The site on this CopG-family ribbon-helix-helix protein, from a Spirochaetaceae bacterium, posed a problem of mixed chemistry. Its helices presented leucines and a phenylalanine beside acidic side chains, while its strands interspersed greasy residues with threonines and an arginine. A binder had to cover the nonpolar surface while accommodating the polar groups scattered through it.

Target sequence: MPVEGTMGSTTRFGVSMDGDLVELLDQFAVAGGHANRSEALRSLVRNELTSDTSVGDGDDVVGIVTLIYRTGKRLPSVAVSAYPSLRISANLQLHIERQSCIKLLVVQGTAGDVRGWAARLTSRQGVIGRLTICATGEILRELRR

Starting binder, a three-helix miniprotein of 63 residues: MSYKEKYFNDDFIKRAAKLLEKAAKELEKVEDKESKEEIEIKIMILTKLLQTAIIVRIKEKNN

Predicted complex (target, then binder):
């Protein structure tokens, strides 16, 4: 984890967070029932480190693919039909007035199909992308309706 | 409206998305390894915030 890199017991590097990020983290902590900002951050990091490694390729999952790219760039089409279990549950695109798009794709399917499909999207040059495996049973039930 | 839905609203999503764009642009300009790692942490945090908010919004729409 590159968060601090080195854990010197007597030396501290402050990672400066701007006030807007701190406000969002505080809102996140309150909404999630965390006692404080540090607990919220720890939870986010823990989820990032463990979300993908305990899920077998055959497990049914919900994943979120987040893509950041320049507004004029065309993302390659990755056919959903190549991944038989895959369903796109939500497609949200945020246009930032300046020059970037952020696209969030909520998908469900087997973890193998979700990972495979997401890798085709997130590996493209000029795209900053991330797949997060978010849920198994509970959210899947809610999405079926 | 649930307690989480009050905090994970459109304004939260827009603000998080804007900060994420800014961080992504900063990452392209910075070459120092330590600075890159700090920006990558910001990107991870902001991505998780957006993803959580989107899940809550999808639950709201499906109810």
């Amino acid at each position: 984890m590159p968060v601090e890199g080195t854990m010197g017991s007597t030396t501290r590097f402050g990672v400066s967070m701007d006030g807007d990020l701190v406000e969002l983290l505080d809102q996140f902590a309150v909404a999630g029932g965390h006692a404080n900002r540090s607990e919220a951050l720890r939870s986010l990091v823990r989820n990032e480190l463990t979300s993908d490694t305990s899920v077998g390729d055959g497990d049914d999952v919900v994943g979120i693919v987040t893509l950041i790219y320049r507004t004029g760039k065309r993302l390659p089409s990755v056919a959903v039909s190549a991944y038989p279990s895959l369903r796109i549950s939500a497609n949200l695109q945020l246009h930032i007035e300046r020059q970037s798009c952020i696209k969030l794709l909520v998908v469900q399917g087997t973890a193998g199909d979700v990972r495979g499909w997401a890798a085709r999207l997130t590996s493209r040059q000029g795209v900053i992308g991330r797949l997060t495996i978010c849920a198994t049973g509970e959210i899947l039930r809610e999405l079926r309706r | 409206m649930s307690y989480k839905e009050k905090y994970f609203n459109d304004d939260f999503i827009k603000r998080a998305a804007k900060l994420l764009e800014k961080a992504a642009k900063e990452l392209e300009k910075v070459e120092d390894k330590e600075s890159k790692e700090e920006i990558e942490i910001k990107i991870m945090i902001l991505t998780k915030l957006l993803q959580t908010a989107i899940i809550v919004r999808i639950k709201e729409k499906n109810n």

All structures and effects on binding described here were computed, not measured. Every swap was in the binder, and each variant was compared with the working design, the best one found up to that point.

## Leu20→Tyr

Leu20→Tyr left computed binding about the same and was not kept. On the binder's second helix, leucine had rested against the target's Ile68 and Ile102. Tyrosine reached only Ile68, but binder Ala17 picked up Ile102, perhaps offsetting the loss.

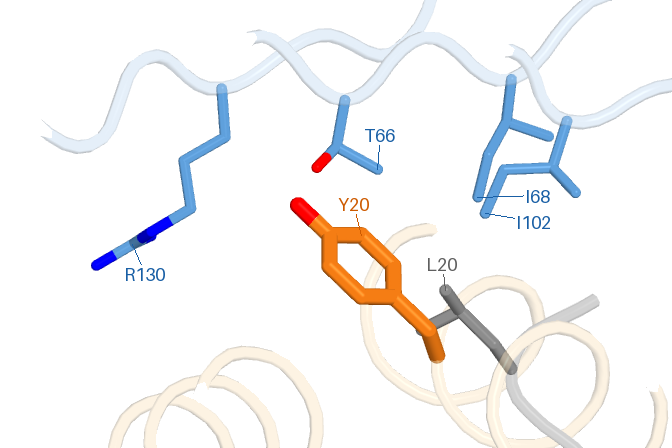
Leu20→Tyr near target Ile68 and Ile102, with the old side chain gray, the new one orange and target residues blue. These views use one predicted model apiece and draw its polar contacts as dashes; the text goes by what most predictions agree on, which may be fewer bonds.

## Met44→Glu

With Met44→Glu, predicted binding was weaker, and the swap was dropped. This third-helix methionine had lain against the target's Glu48 and Arg130. The variant could not be placed reliably, so its contacts were unknown, but a carboxylate may have been repelled by Glu48.

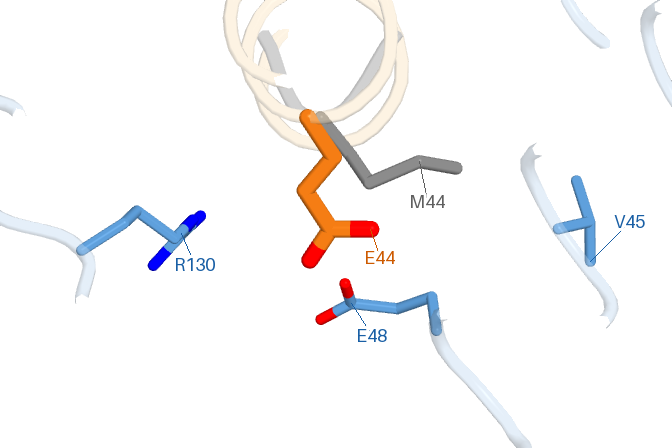
Met44→Glu with target Val45, Glu48 and Arg130.

## Arg15→Tyr/Leu46→Val

Arg15→Tyr/Leu46→Val was predicted to be severely damaging and was discarded. Arginine had formed a salt bridge with target Glu23, hydrogen-bonded to Gln27 and touched Leu24, while leucine had covered target Leu21. No trustworthy bound arrangement emerged. Losing the charge, shortening the leucine, or both could have been responsible.

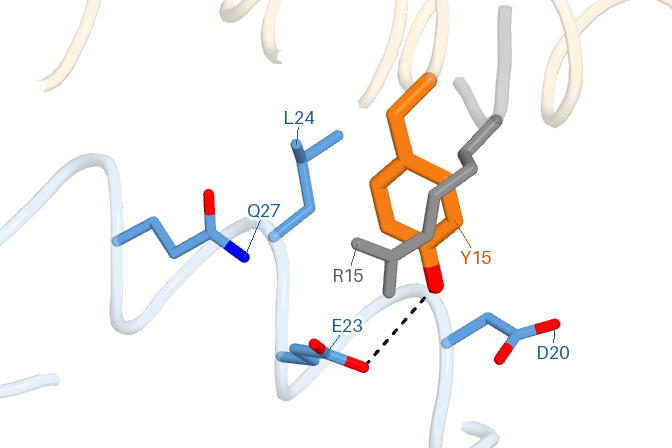
Arg15→Tyr with target Glu23, Leu24 and Gln27.

## Leu49→Phe

Computed binding went up with Leu49→Phe, which entered the working design. From the third helix, leucine had touched the target's Leu24 and Phe28. Phenylalanine kept both and added Leu25, suggesting that the broader ring filled this hydrophobic patch more completely.

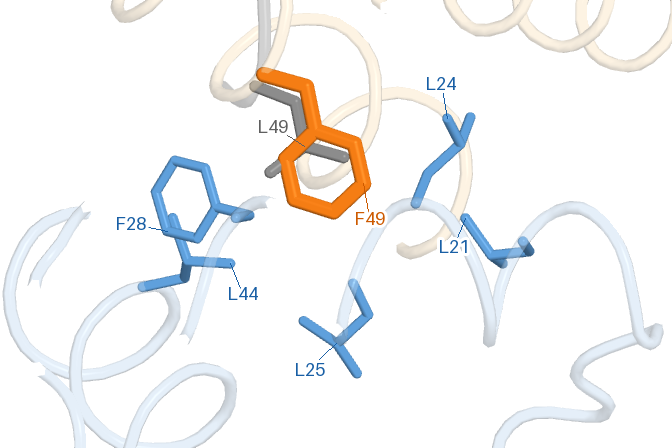
Leu49→Phe among target Leu24, Leu25 and Phe28.

## Thr52→Arg

Thr52→Arg was predicted to be tolerated, without a gain, so threonine stayed. Both side chains leaned on the target's Phe28, one helical turn beyond binder position 49. Arginine's aliphatic stem could plausibly stand in for threonine's methyl group, and its charge found no partner.

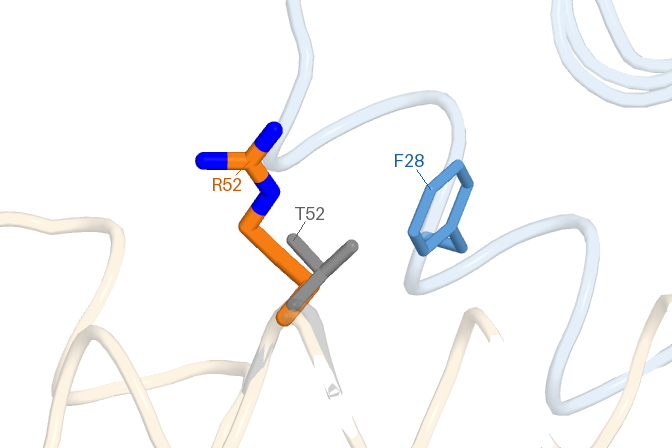
Thr52→Arg beside target Phe28.

## Phe49→Leu/Ile58→Val

Phe49→Leu/Ile58→Val underperformed in silico and was set aside. Leucine here reached the same target residues as the ring had: Leu24, Leu25 and Phe28. Near the third helix's end, isoleucine had grazed target Ala90 and Val106, whereas valine met Leu92. The earlier single swap pointed to the lost ring as a likely cost, though valine's share was unresolved.

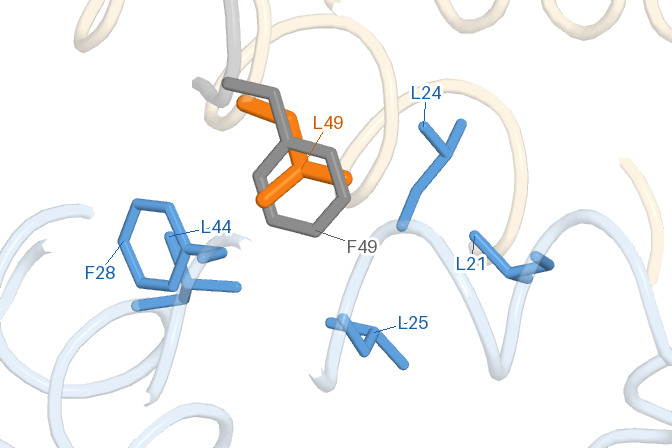
Phe49→Leu among target Leu24, Leu25 and Phe28.

## Phe8→Gln/Ala16→Ser

Phe8→Gln/Ala16→Ser was predicted to destabilize the complex and was not retained. In the loop after the first helix, phenylalanine had covered the target's Phe28 and Ala31, while glutamine made no lasting contact. Position 16 only brushed target Leu24 as either residue. Lost nonpolar coverage was a plausible cause, but serine is also less favorable in a helix than alanine.

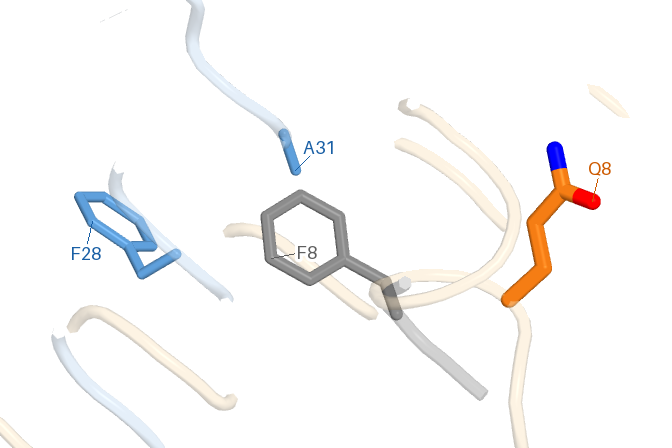
Phe8→Gln near target Phe28 and Ala31.

## Leu46→Trp

Computed binding went down sharply with Leu46→Trp, so leucine remained. Its contact with the target's Leu21 gave way to a model too uncertain to interpret. The indole was probably too bulky for this spot. Together with the earlier valine-containing variant, this hinted at a close fit for leucine.

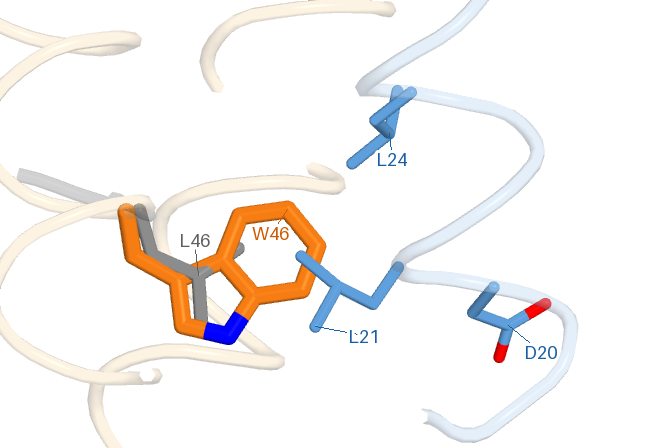
Leu46→Trp with target Asp20, Leu21 and Leu24.

## Lys48→Gln/Ile55→Leu

Lys48→Gln/Ile55→Leu outperformed the working design in silico and replaced it. Glutamine gave up lysine's salt bridge to target Glu48, but kept touching target Leu44 and hydrogen-bonded to its backbone. Farther along the third helix, leucine retained target Ile64 and added Cys134. Either the new bond or the wider packing might have helped; evidently the salt bridge was dispensable in this combination.

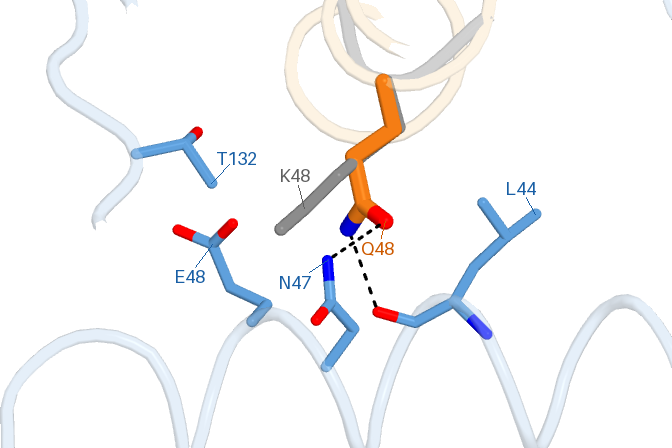
Lys48→Gln with target Leu44, Asn47 and Glu48.

## Lys42→Asn

Predicted binding was essentially unchanged by Lys42→Asn, which was not adopted. Asparagine preserved the third helix's contact with target Leu21 but lost the salt bridge to Asp18. Ion pairs exposed to water often contribute little, which may have been the case here.

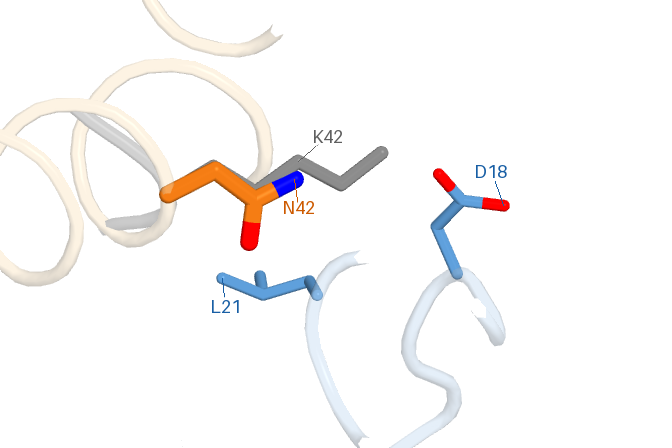
Lys42→Asn near target Asp18 and Leu21.

## Glu21→Val

Glu21→Val was predicted to be advantageous and was carried forward. This second-helix glutamate had touched the target's Ile96 and Ser100, hydrogen-bonding to the serine. Valine lost that bond, kept both contacts and added Ile102. A compact nonpolar group likely suited the isoleucines better than a carboxylate, which is costly to strip of water.

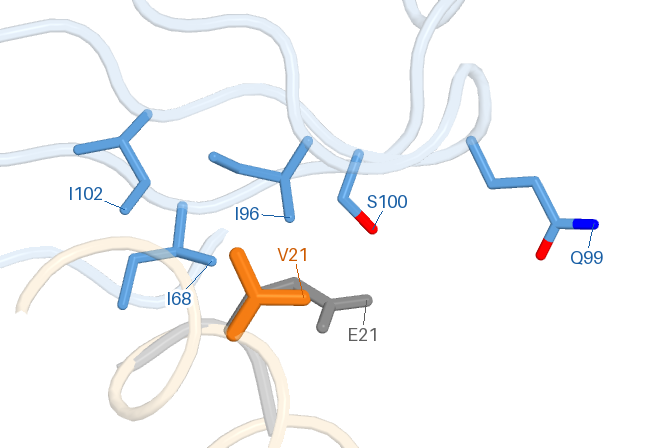
Glu21→Val with target Ile96, Ser100 and Ile102.

## Phe8→Leu/Gln51→Glu

Predicted binding was stronger with Phe8→Leu/Gln51→Glu, and both swaps joined the working design. Unlike glutamine earlier, leucine at position 8 preserved the contacts with target Phe28 and Ala31. On the third helix, glutamate kept target Ile64 and the hydrogen bond to Thr132, nestling against that threonine while losing the bond to Thr66.

The binder's Phe12, Leu50 and Ile54 also gained contacts with target Phe28, Leu104 and Val106, respectively. The interface may have settled more snugly, but neither swap could be credited alone.

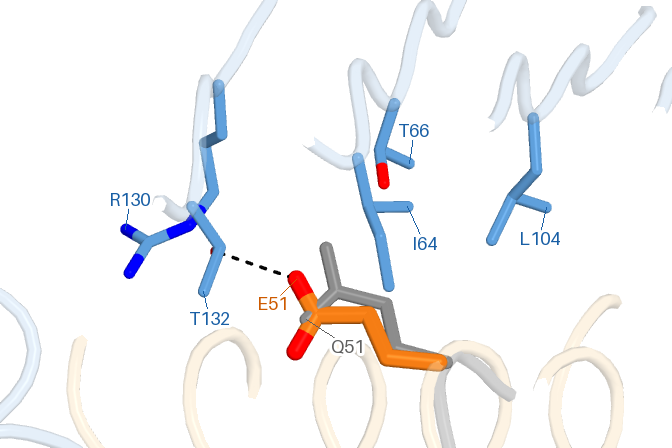
Gln51→Glu with target Ile64, Thr66, Arg130 and Thr132.

## Phe12→Asn

Phe12→Asn was predicted to destabilize the complex greatly and was rejected. From the second helix, the ring had spanned the target's Leu24, Gln27 and Phe28. Asparagine still touched Leu24 and hydrogen-bonded to Gln27, but missed Phe28, and binder Tyr7 lost its backbone bond to Gln27. A small amide apparently could not replace the broad hydrophobic surface.

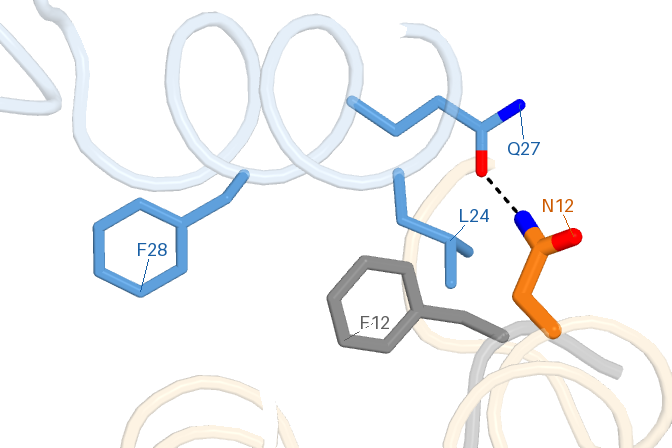
Phe12→Asn with target Leu24, Gln27 and Phe28.

## Tyr7→Lys/Phe49→Leu

Computed binding went down with Tyr7→Lys/Phe49→Leu, and neither swap was kept. On the first helix, lysine still touched target Val30 and Ala31, but the backbone hydrogen bond to Gln27 disappeared. Leucine kept the ring's target partners and even added Leu44, so its contacts did not explain the decline. The result again fitted a preference for phenylalanine at 49, although lysine may have contributed.

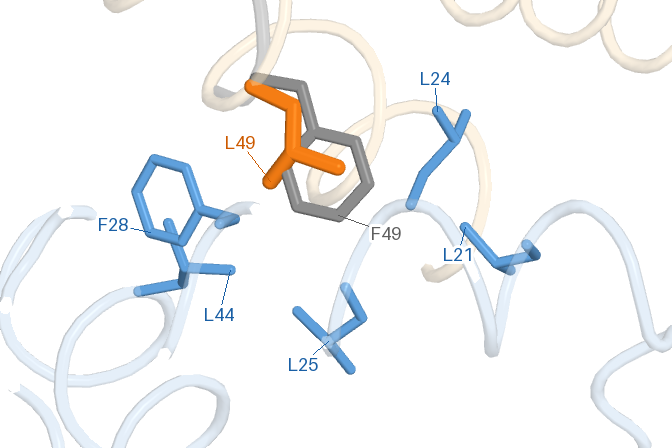
Phe49→Leu with target Leu24, Leu25, Phe28 and Leu44.

## Glu51→Lys

Glu51→Lys underperformed by a wide margin in silico, and glutamate was retained. Lysine touched the target's Ile64, Thr132 and Cys134 but made no hydrogen bond to Thr132. Binder Gln48 also traded its bond to the target's Leu44 backbone for one to target Glu48. Glutamine and glutamate can both accept a hydrogen bond, whereas charged lysine cannot, and nearby target Arg130 may have repelled it too.

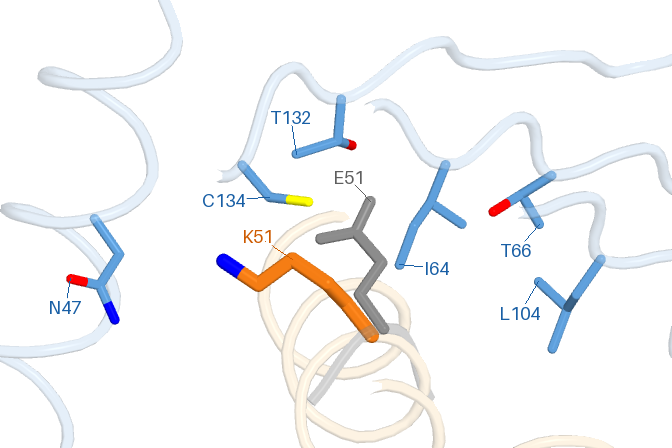
Glu51→Lys with target Ile64, Thr66, Thr132 and Cys134.

## Met1→Ser

Met1→Ser was neutral for computed binding and was not taken up. Neither residue at the binder's amino terminus held a contact with the target. Binder Glu38 and Lys42 lost contacts with target Ser16, at no evident cost.

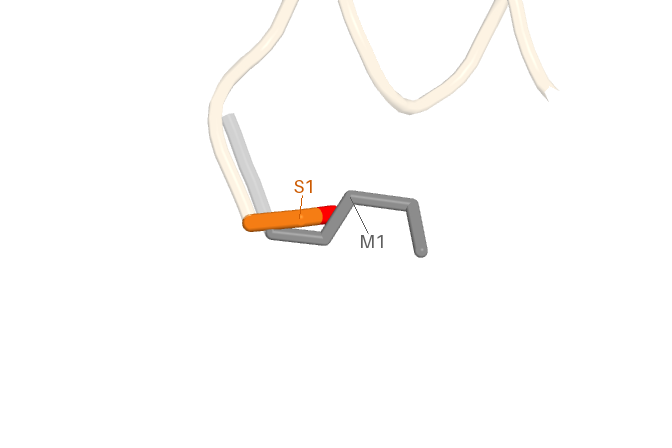
Met1→Ser, with no target residue close enough to be drawn.

## Ile41→Phe

Ile41→Phe performed about the same in silico, so isoleucine stayed. This third-helix residue had touched the target's Phe13 and Val15. The ring kept Val15 and exchanged Phe13 for target Leu41 and Val45, seemingly trading one greasy surface for another of similar value.

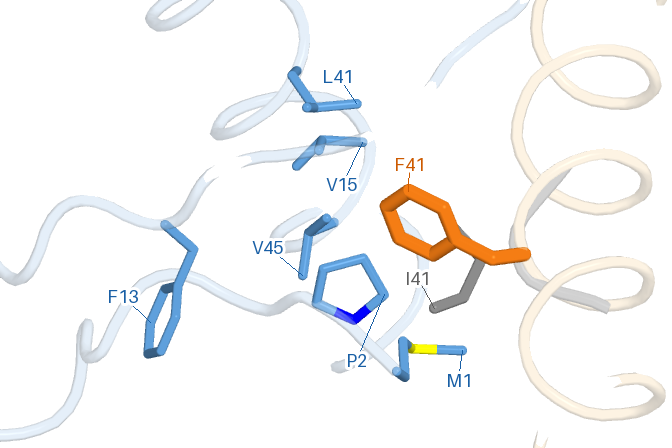
Ile41→Phe with target Phe13, Val15, Leu41 and Val45.

## Ile13→Met

Ile13→Met was predicted to be tolerated but brought no improvement and was left out. On the second helix, isoleucine had rested on the target's Leu94, whereas methionine only skimmed Leu92. Binder Ala17 gained target Ile96 while binder Ile54 lost Leu104, shifts that may have balanced out.

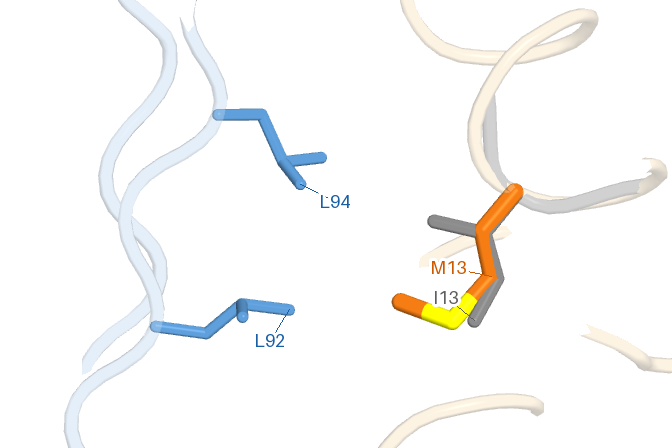
Ile13→Met near target Leu92 and Leu94.

## The resulting design

The best design carried Phe8→Leu/Glu21→Val/Lys48→Gln/Leu49→Phe/Gln51→Glu/Ile55→Leu. Its predicted binding was far stronger than that of the starting binder, and its interface was modelled with confidence.

Final sequence: MSYKEKYLNDDFIKRAAKLLVKAAKELEKVEDKESKEEIEIKIMILTQFLETAILVRIKEKNN

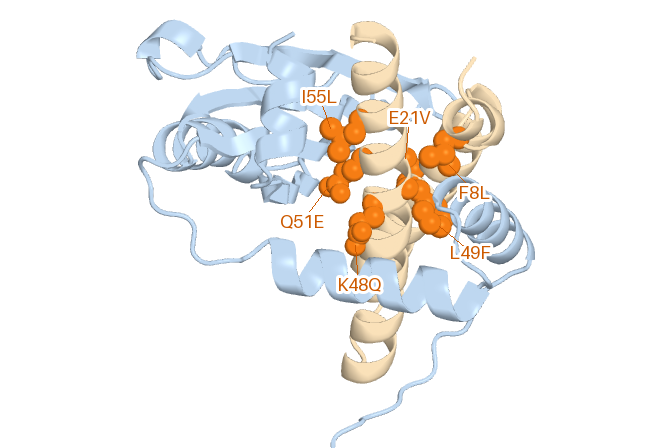
The final complex, with the target pale blue, the binder pale orange and side chains that differ from the start as orange spheres.

## What this target wants from a binder

The predictions favored thorough hydrophobic coverage of the target's helical patch at Leu21, Leu24, Leu25 and Phe28. In the binder, that meant phenylalanine at 12 and 49, leucine at 46 and a nonpolar side chain at 8. Against the target's strands, they favored valine at 21, facing Ile96 and Ile102, and a hydrogen-bond acceptor at 51, facing Thr132. Glu51, like Leu8, Gln48 and Leu55, was introduced only as part of a pair, so the individual benefits remained uncertain.

The clearest things to avoid in the binder were asparagine at 12, tryptophan at 46 and lysine at 51, followed by glutamate at 44. Salt bridges from binder positions 42 and 48 appeared expendable, while the one from Arg15 was never tested alone. Binder positions 1, 13, 20, 41 and 52 each accepted the one alternative tried. Overall, the predictions favored well-fitted nonpolar side chains over the target's greasy patches, with polar groups placed where a compatible partner lay within reach.